Minibinder variants against PTS sugar transporter subunit IIB

The target was PTS sugar transporter subunit IIB from Aerococcus christensenii.

Target sequence: MIHIILACAAGMSTSMLVTQMQKAAKTQEEEVSIRAISTSEIDHVVATEKVDLILLGPQVKYQEKTIKERVQSQGVPVAVIAMSDYGRMDGKAVLKAALQMIKG

Starting binder: QSKREKIEEAREFAKLILRVYAKHAPKDAETFEFVEEFEIKDGDKVYSVTIKERFPKKDLKKGEKKIDEIFEEVEKIFLKNQ

Structures and outcomes were computed, not measured, with each effect drawn from a comparison of predicted interfaces.

1. The predicted effect of V20→A and E36→D on binding was detrimental, so the starting binder remained the template (the best design so far). On the binder's first helix, A20 kept target M89 but no longer reached G87. On its first strand, the shorter D36 kept hydrogen bonds to target S13 but lost the bond to the target M12 backbone.

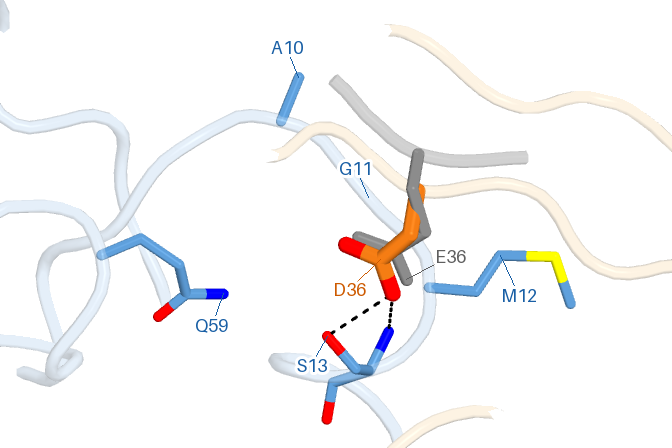
E36→D near target M12, S13 and Q59, with the old side chain gray, the new one orange and target residues blue. The close-ups each come from a single predicted structure, whose polar contacts are dashed; a bond that most other predictions lack is treated as absent in the text.

2. I17→L with E37→Q was expected to improve binding, and this variant became the template. Helix residue L17 kept target Y86 but left S13, while strand residue Q37 traded target A10 and Q59 for A9. These sparser contacts did not explain the gain, though a new salt bridge from binder E9 to target K61 may have helped.

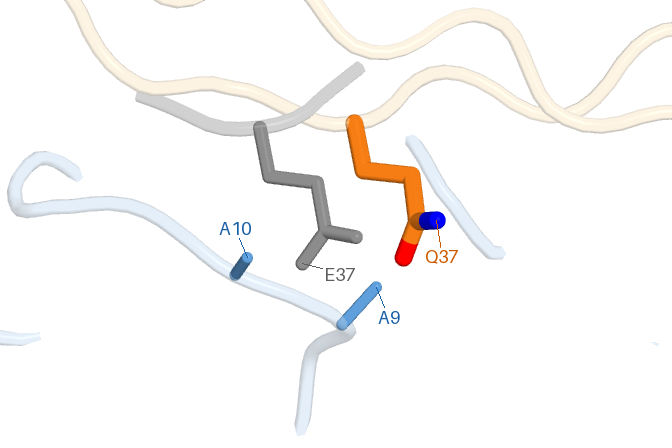
E37→Q beside target A9 and A10.

3. The binder with V20→P, Y21→W and F38→L fell far short of the template in predicted binding. P20 lost target G87, W21 lacked the tyrosine's hydrogen bond to the target M12 backbone, and strand residue L38 only grazed target Q59. Proline, which has no backbone NH, may also have strained the helix.

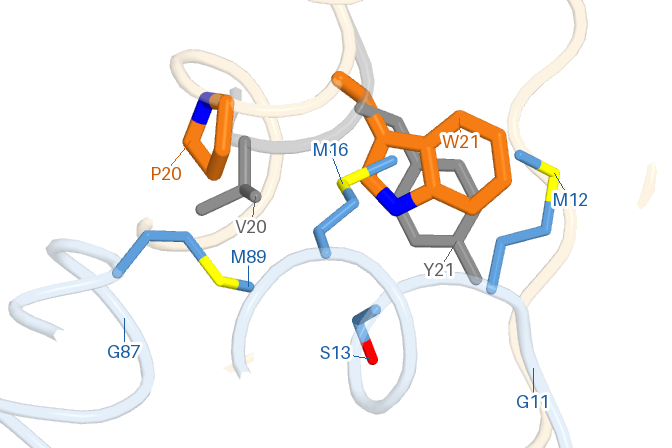
Y21→W and V20→P with target M12, M16, G87 and M89.

4. K6→R and E39→D probably left the binder holding the target less tightly, as modelled. Helix position 6 had little contact to lose. On the strand, E39 had paired backbones with target Q59, touched V60 and hydrogen-bonded to Q63, whereas the shorter D39 engaged only target Y62.

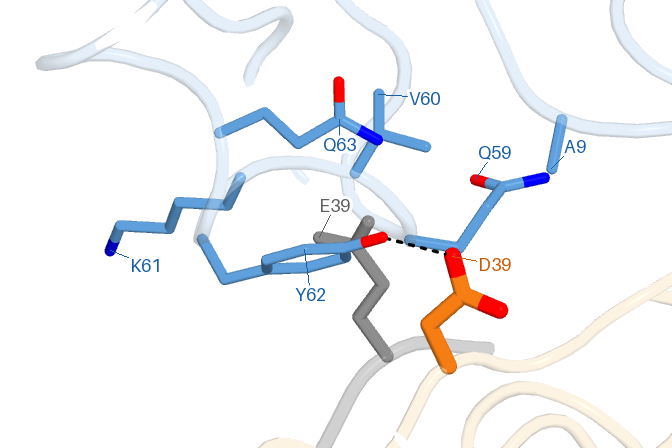
E39→D among target Q59, V60, Y62 and Q63.

5. Computed against the template, H24→F, Q37→S and E39→D came out negative for binding. Helix residue F24 added target Q20 and S37 paired backbones with target A10, but D39 again gave up target Q59, V60 and Q63 for Y62. Both D39 variants also lost the salt bridge to target K61, making aspartate a plausible but unproven cause.

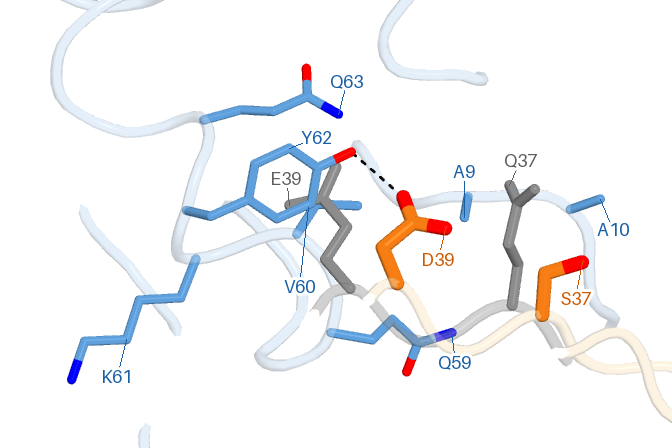
E39→D and Q37→S with target A10, Q59, Y62 and Q63.

6. For F13→L, V20→S and H24→L, the predicted consequence was improved binding, and all three entered the template. L13 kept target P58, Q59 and M83 while releasing Y86, and L24 exchanged target M16 for Q20. The S20 hydroxyl hydrogen-bonded to the backbone of target G87 and R88, which valine's side chain could not do, though its share of the gain was not isolated.

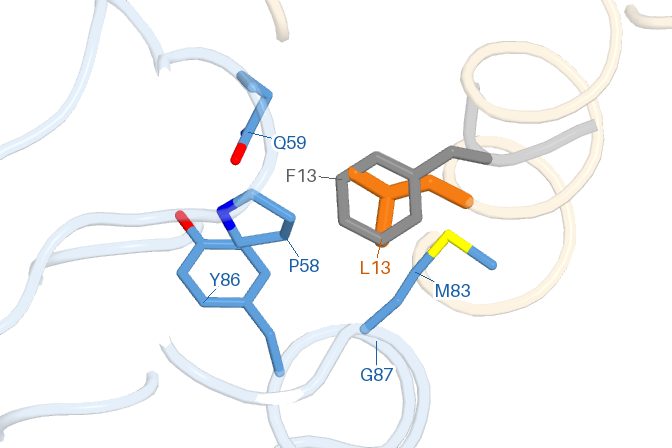
F13→L with target P58, Q59, M83 and Y86.

7. The modelled effect of L13→V and L17→N on binding was strongly detrimental. V13 swapped target Q59 for Y86. N17 formed hydrogen bonds with target G87 but gave up leucine's packing against target S13, Y86 and G87, suggesting that polar bonds were a poor substitute for nonpolar cover here.

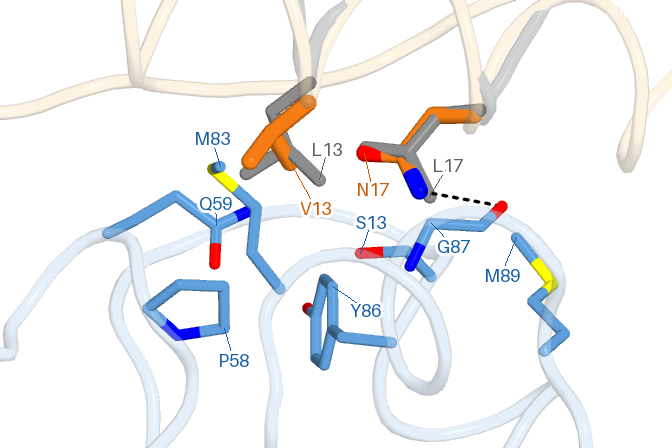
L13→V and L17→N with target S13, Q59, Y86 and G87.

8. L17→Y, L24→F and E36→A were expected to weaken binding greatly. The binder could not be placed reliably, so its new contacts were unknown. Alanine could not have supplied the glutamate's hydrogen bonds to target S13 and Q59, and the two rings may have crowded the helix face.

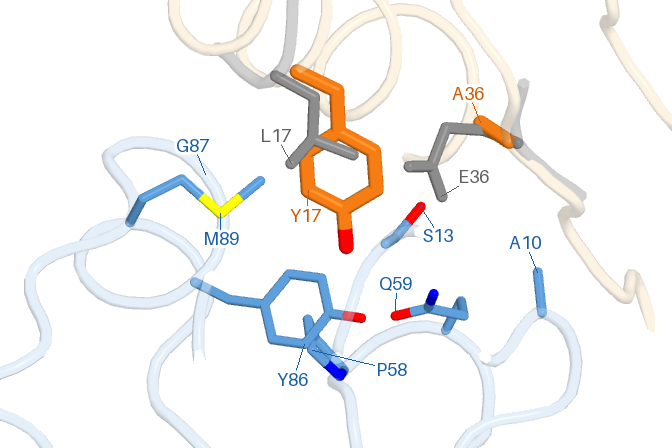
L17→Y and E36→A with target S13, Q59, Y86 and G87.

9. The binder with L16→F, F38→I and V46→F underperformed the template in predicted binding. Helix residue F16 added target R88, I38 stayed against target Q59, and F46, on the second strand, stayed against target Y62. The cost may have arisen along the helix, where S20 lost target R88 and M89, and L24 lost target Q20.

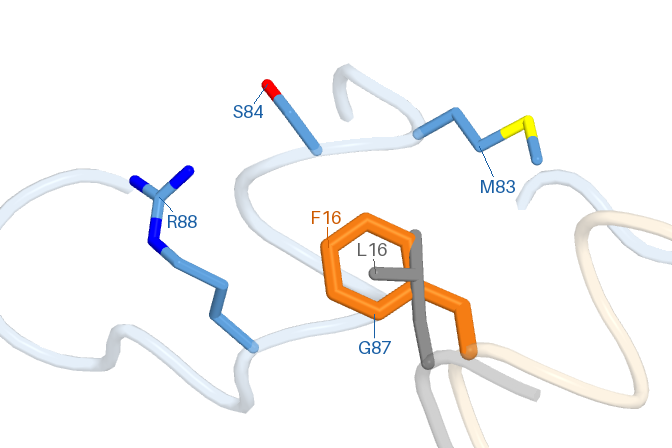
L16→F near target M83, S84, G87 and R88.

10. By prediction, E9→D, L16→M and E39→Q probably tightened binding, and this variant became the template. D9, like E9, only brushed target M83. The flexible binder M16 spread across target M83, S84 and G87, where leucine had met only G87. Q39 kept target Y62 and added a backbone pairing with target Q59 and a hydrogen bond to Q63. Either gain could have mattered.

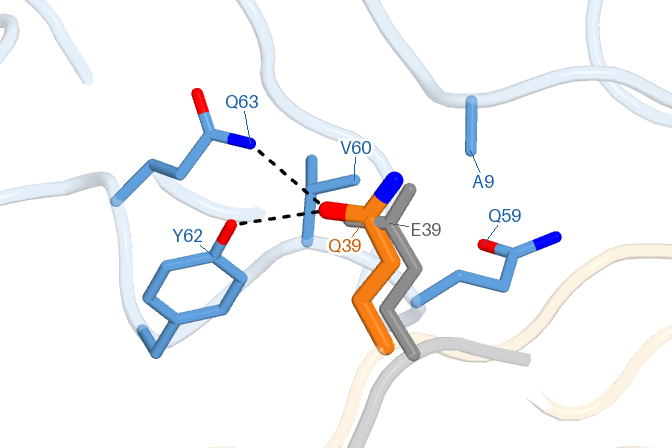
E39→Q with target Q59, Y62 and Q63.

11. Computed against the template, M16→F and L17→F were strongly negative for binding. F16 left target M83 and S84 for R88. F17 touched more of the target than leucine had, including Q59, but binder E36 lost its hydrogen bond to that residue. The rigid rings may have displaced neighbouring contacts.

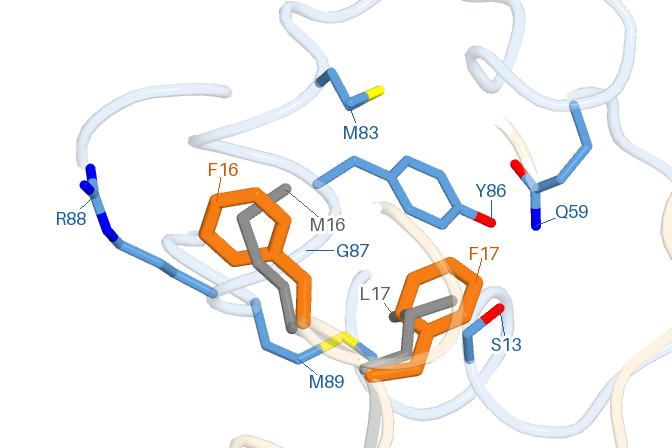
L17→F and M16→F with target Q59, M83, Y86 and R88.

12. With K6→Q, Y47→F and K80→A, predicted binding held about level, and the template was kept. These positions, on the first helix, second strand and second helix respectively, made no lasting contact with the target before or after.

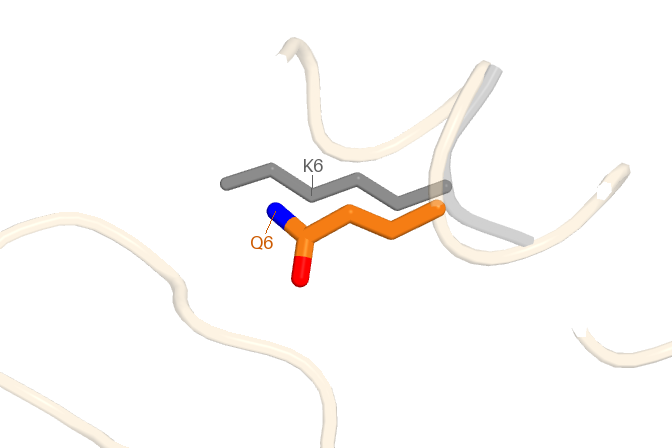
K6→Q, with no target residue near enough to draw.

13. The predicted effect of E12→L, A22→R and D42→N on binding was roughly neutral, and none was retained. Helix residue L12 settled against target M83, which glutamate had only skimmed, without evident benefit. Binder positions 22 and 42 stayed out of the interface.

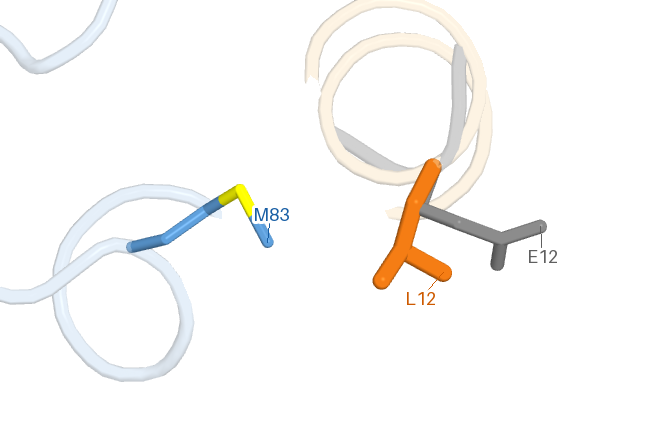
E12→L beside target M83.

14. K6→Q with I40→L was expected to leave binding much as it was, so the template stood. Q6 now met target Y62, while strand residue L40 found no stable partner. Binder Q1 and D9 gained polar contacts with target K61, which suggested that engaging this lysine was worth little here.

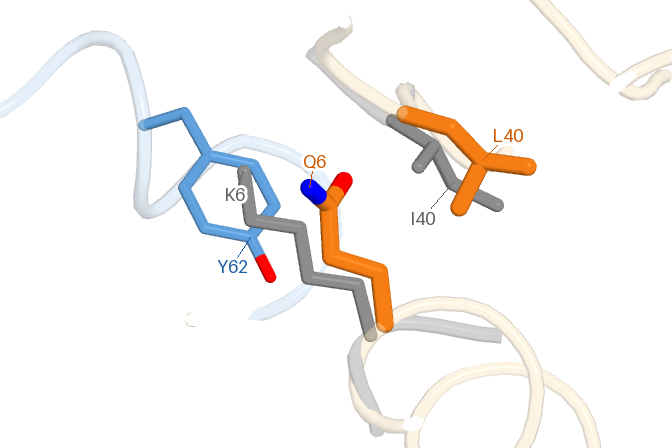
K6→Q and I40→L with target Y62.

15. The binder with L13→Y, Y21→Q and Q39→N trailed the template by a wide margin in modelled binding. Y13 added target Y86 and G87, but binder M16 lost target M83 and binder L17 lost target S13, possibly through crowding. Q21 gave up the ring's contact with target M12, and the shorter N39 lost the hydrogen bonds to target Y62 and Q63.

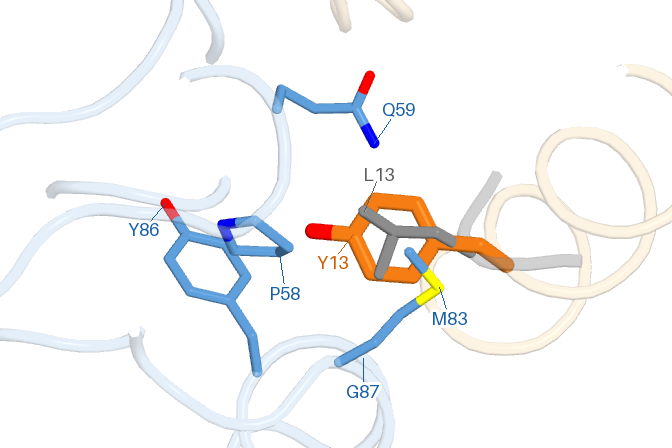
L13→Y with target P58, Q59, M83, Y86 and G87.

16. L13→V, S20→W and L24→F probably left the binder far less tightly bound, as modelled. V13 lost target P58 and Q59. W20 kept a hydrogen bond to target G87 and leaned on R88 and M89, while F24 shifted to target M16 and T19. Binder M16 and L17 also shed contacts, as if the added bulk had unseated the helix.

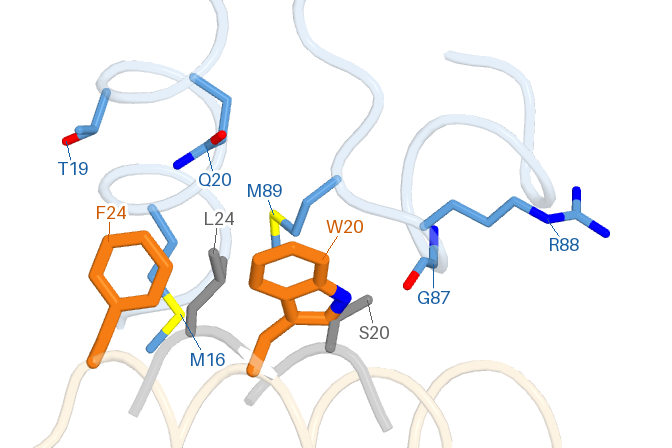
S20→W and L24→F with target M16, T19, G87, R88 and M89.

17. Computed against the template, E12→L and K41→Q were essentially flat for binding and were not carried forward. L12 hardly reached target M83 this time. Strand residue Q41 rested on target Y62 as lysine had, so that contact seemed not to need a charge.

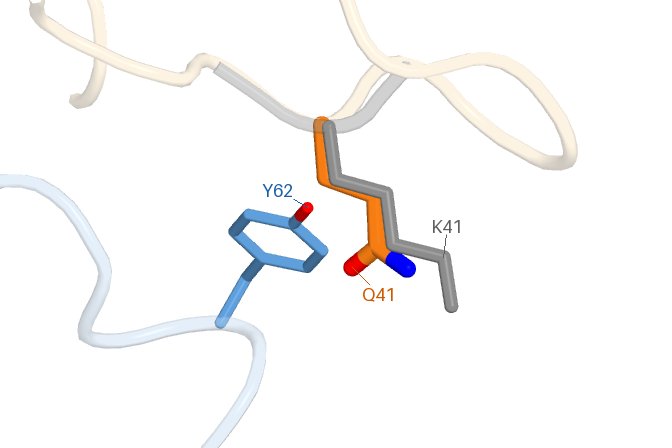
K41→Q beside target Y62.

18. For S48→V and K80→A, the prediction was that binding roughly held, and the template stayed. Neither the second-strand position nor the second-helix position engaged the target steadily. A new contact between binder Q39 and target V60 made no clear difference.

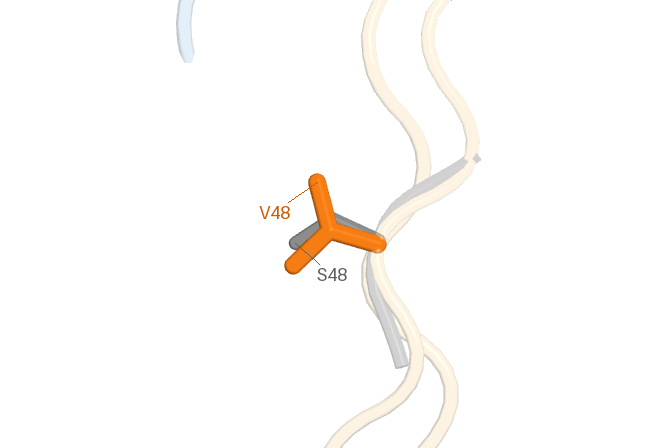
S48→V, with no target residue close enough to show.

19. The predicted effect of L13→Y, M16→H and E36→F on binding was severely detrimental. No dependable arrangement of the complex emerged. Phenylalanine could not have replaced the E36 hydrogen bonds to target S13 and Q59, and the more polar rings at 13 and 16 may have fitted poorly around target M83.

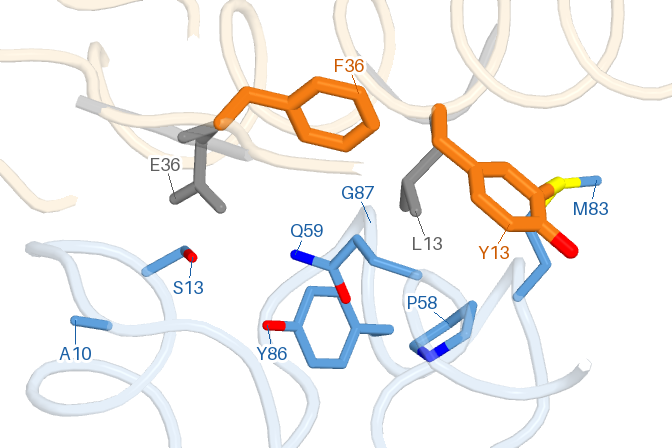
L13→Y and E36→F with target S13, P58, Q59 and M83.

The best design overall was variant 10, predicted to bind far better than the starting binder, with a confidently modelled interface. It carried E9→D, F13→L, L16→M, I17→L, V20→S, H24→L, E37→Q and E39→Q.

Final binder: QSKREKIEDARELAKMLLRSYAKLAPKDAETFEFVEQFQIKDGDKVYSVTIKERFPKKDLKKGEKKIDEIFEEVEKIFLKNQ

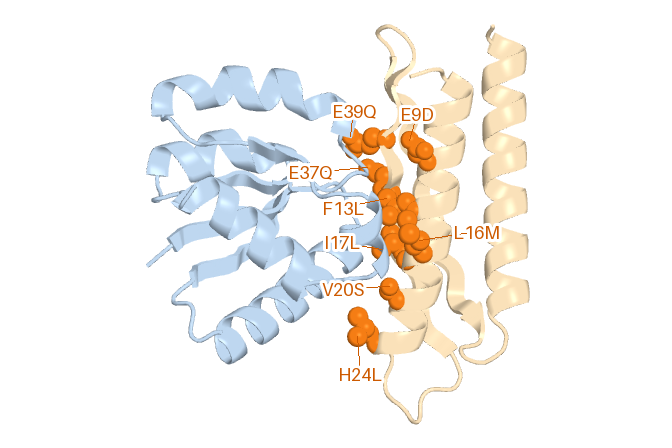
The final complex, with the target pale blue, the binder pale orange and side chains that differ from the start as orange spheres.

The predictions favored an interface carried mainly by the binder's first helix and first strand, although changes always came in groups, so each preference is an inference. On the helix they favored medium-sized nonpolar side chains: leucine at 13 against target P58, Q59 and M83, methionine at 16 against target M83, S84 and G87, leucine at 17 against target S13, Y86 and G87, and leucine at 24 against target Q20 and M89. Serine at 20 offered a small hydrogen-bond donor to the target G87 backbone, and tyrosine at 21 covered target M12 and M16.

On the strand, the favored design paired the backbones of V35 and Q37 with target M12 and A10. Long polar side chains did best at 36, where glutamate bonded to target S13 and Q59, and at 39, where glutamine engaged target Q59, Y62 and Q63. Binder F38 added packing against target Q59, as did K41 and second-strand V46 against target Y62.

The predictions disfavored variants that put rings at 16, 17 or 20, phenylalanine at 24, valine or tyrosine at 13, asparagine at 17, or alanine or proline at 20, as well as those that replaced Y21 or E36 or shortened residue 39. Changes confined to the rim or to positions outside the interface made little predicted difference.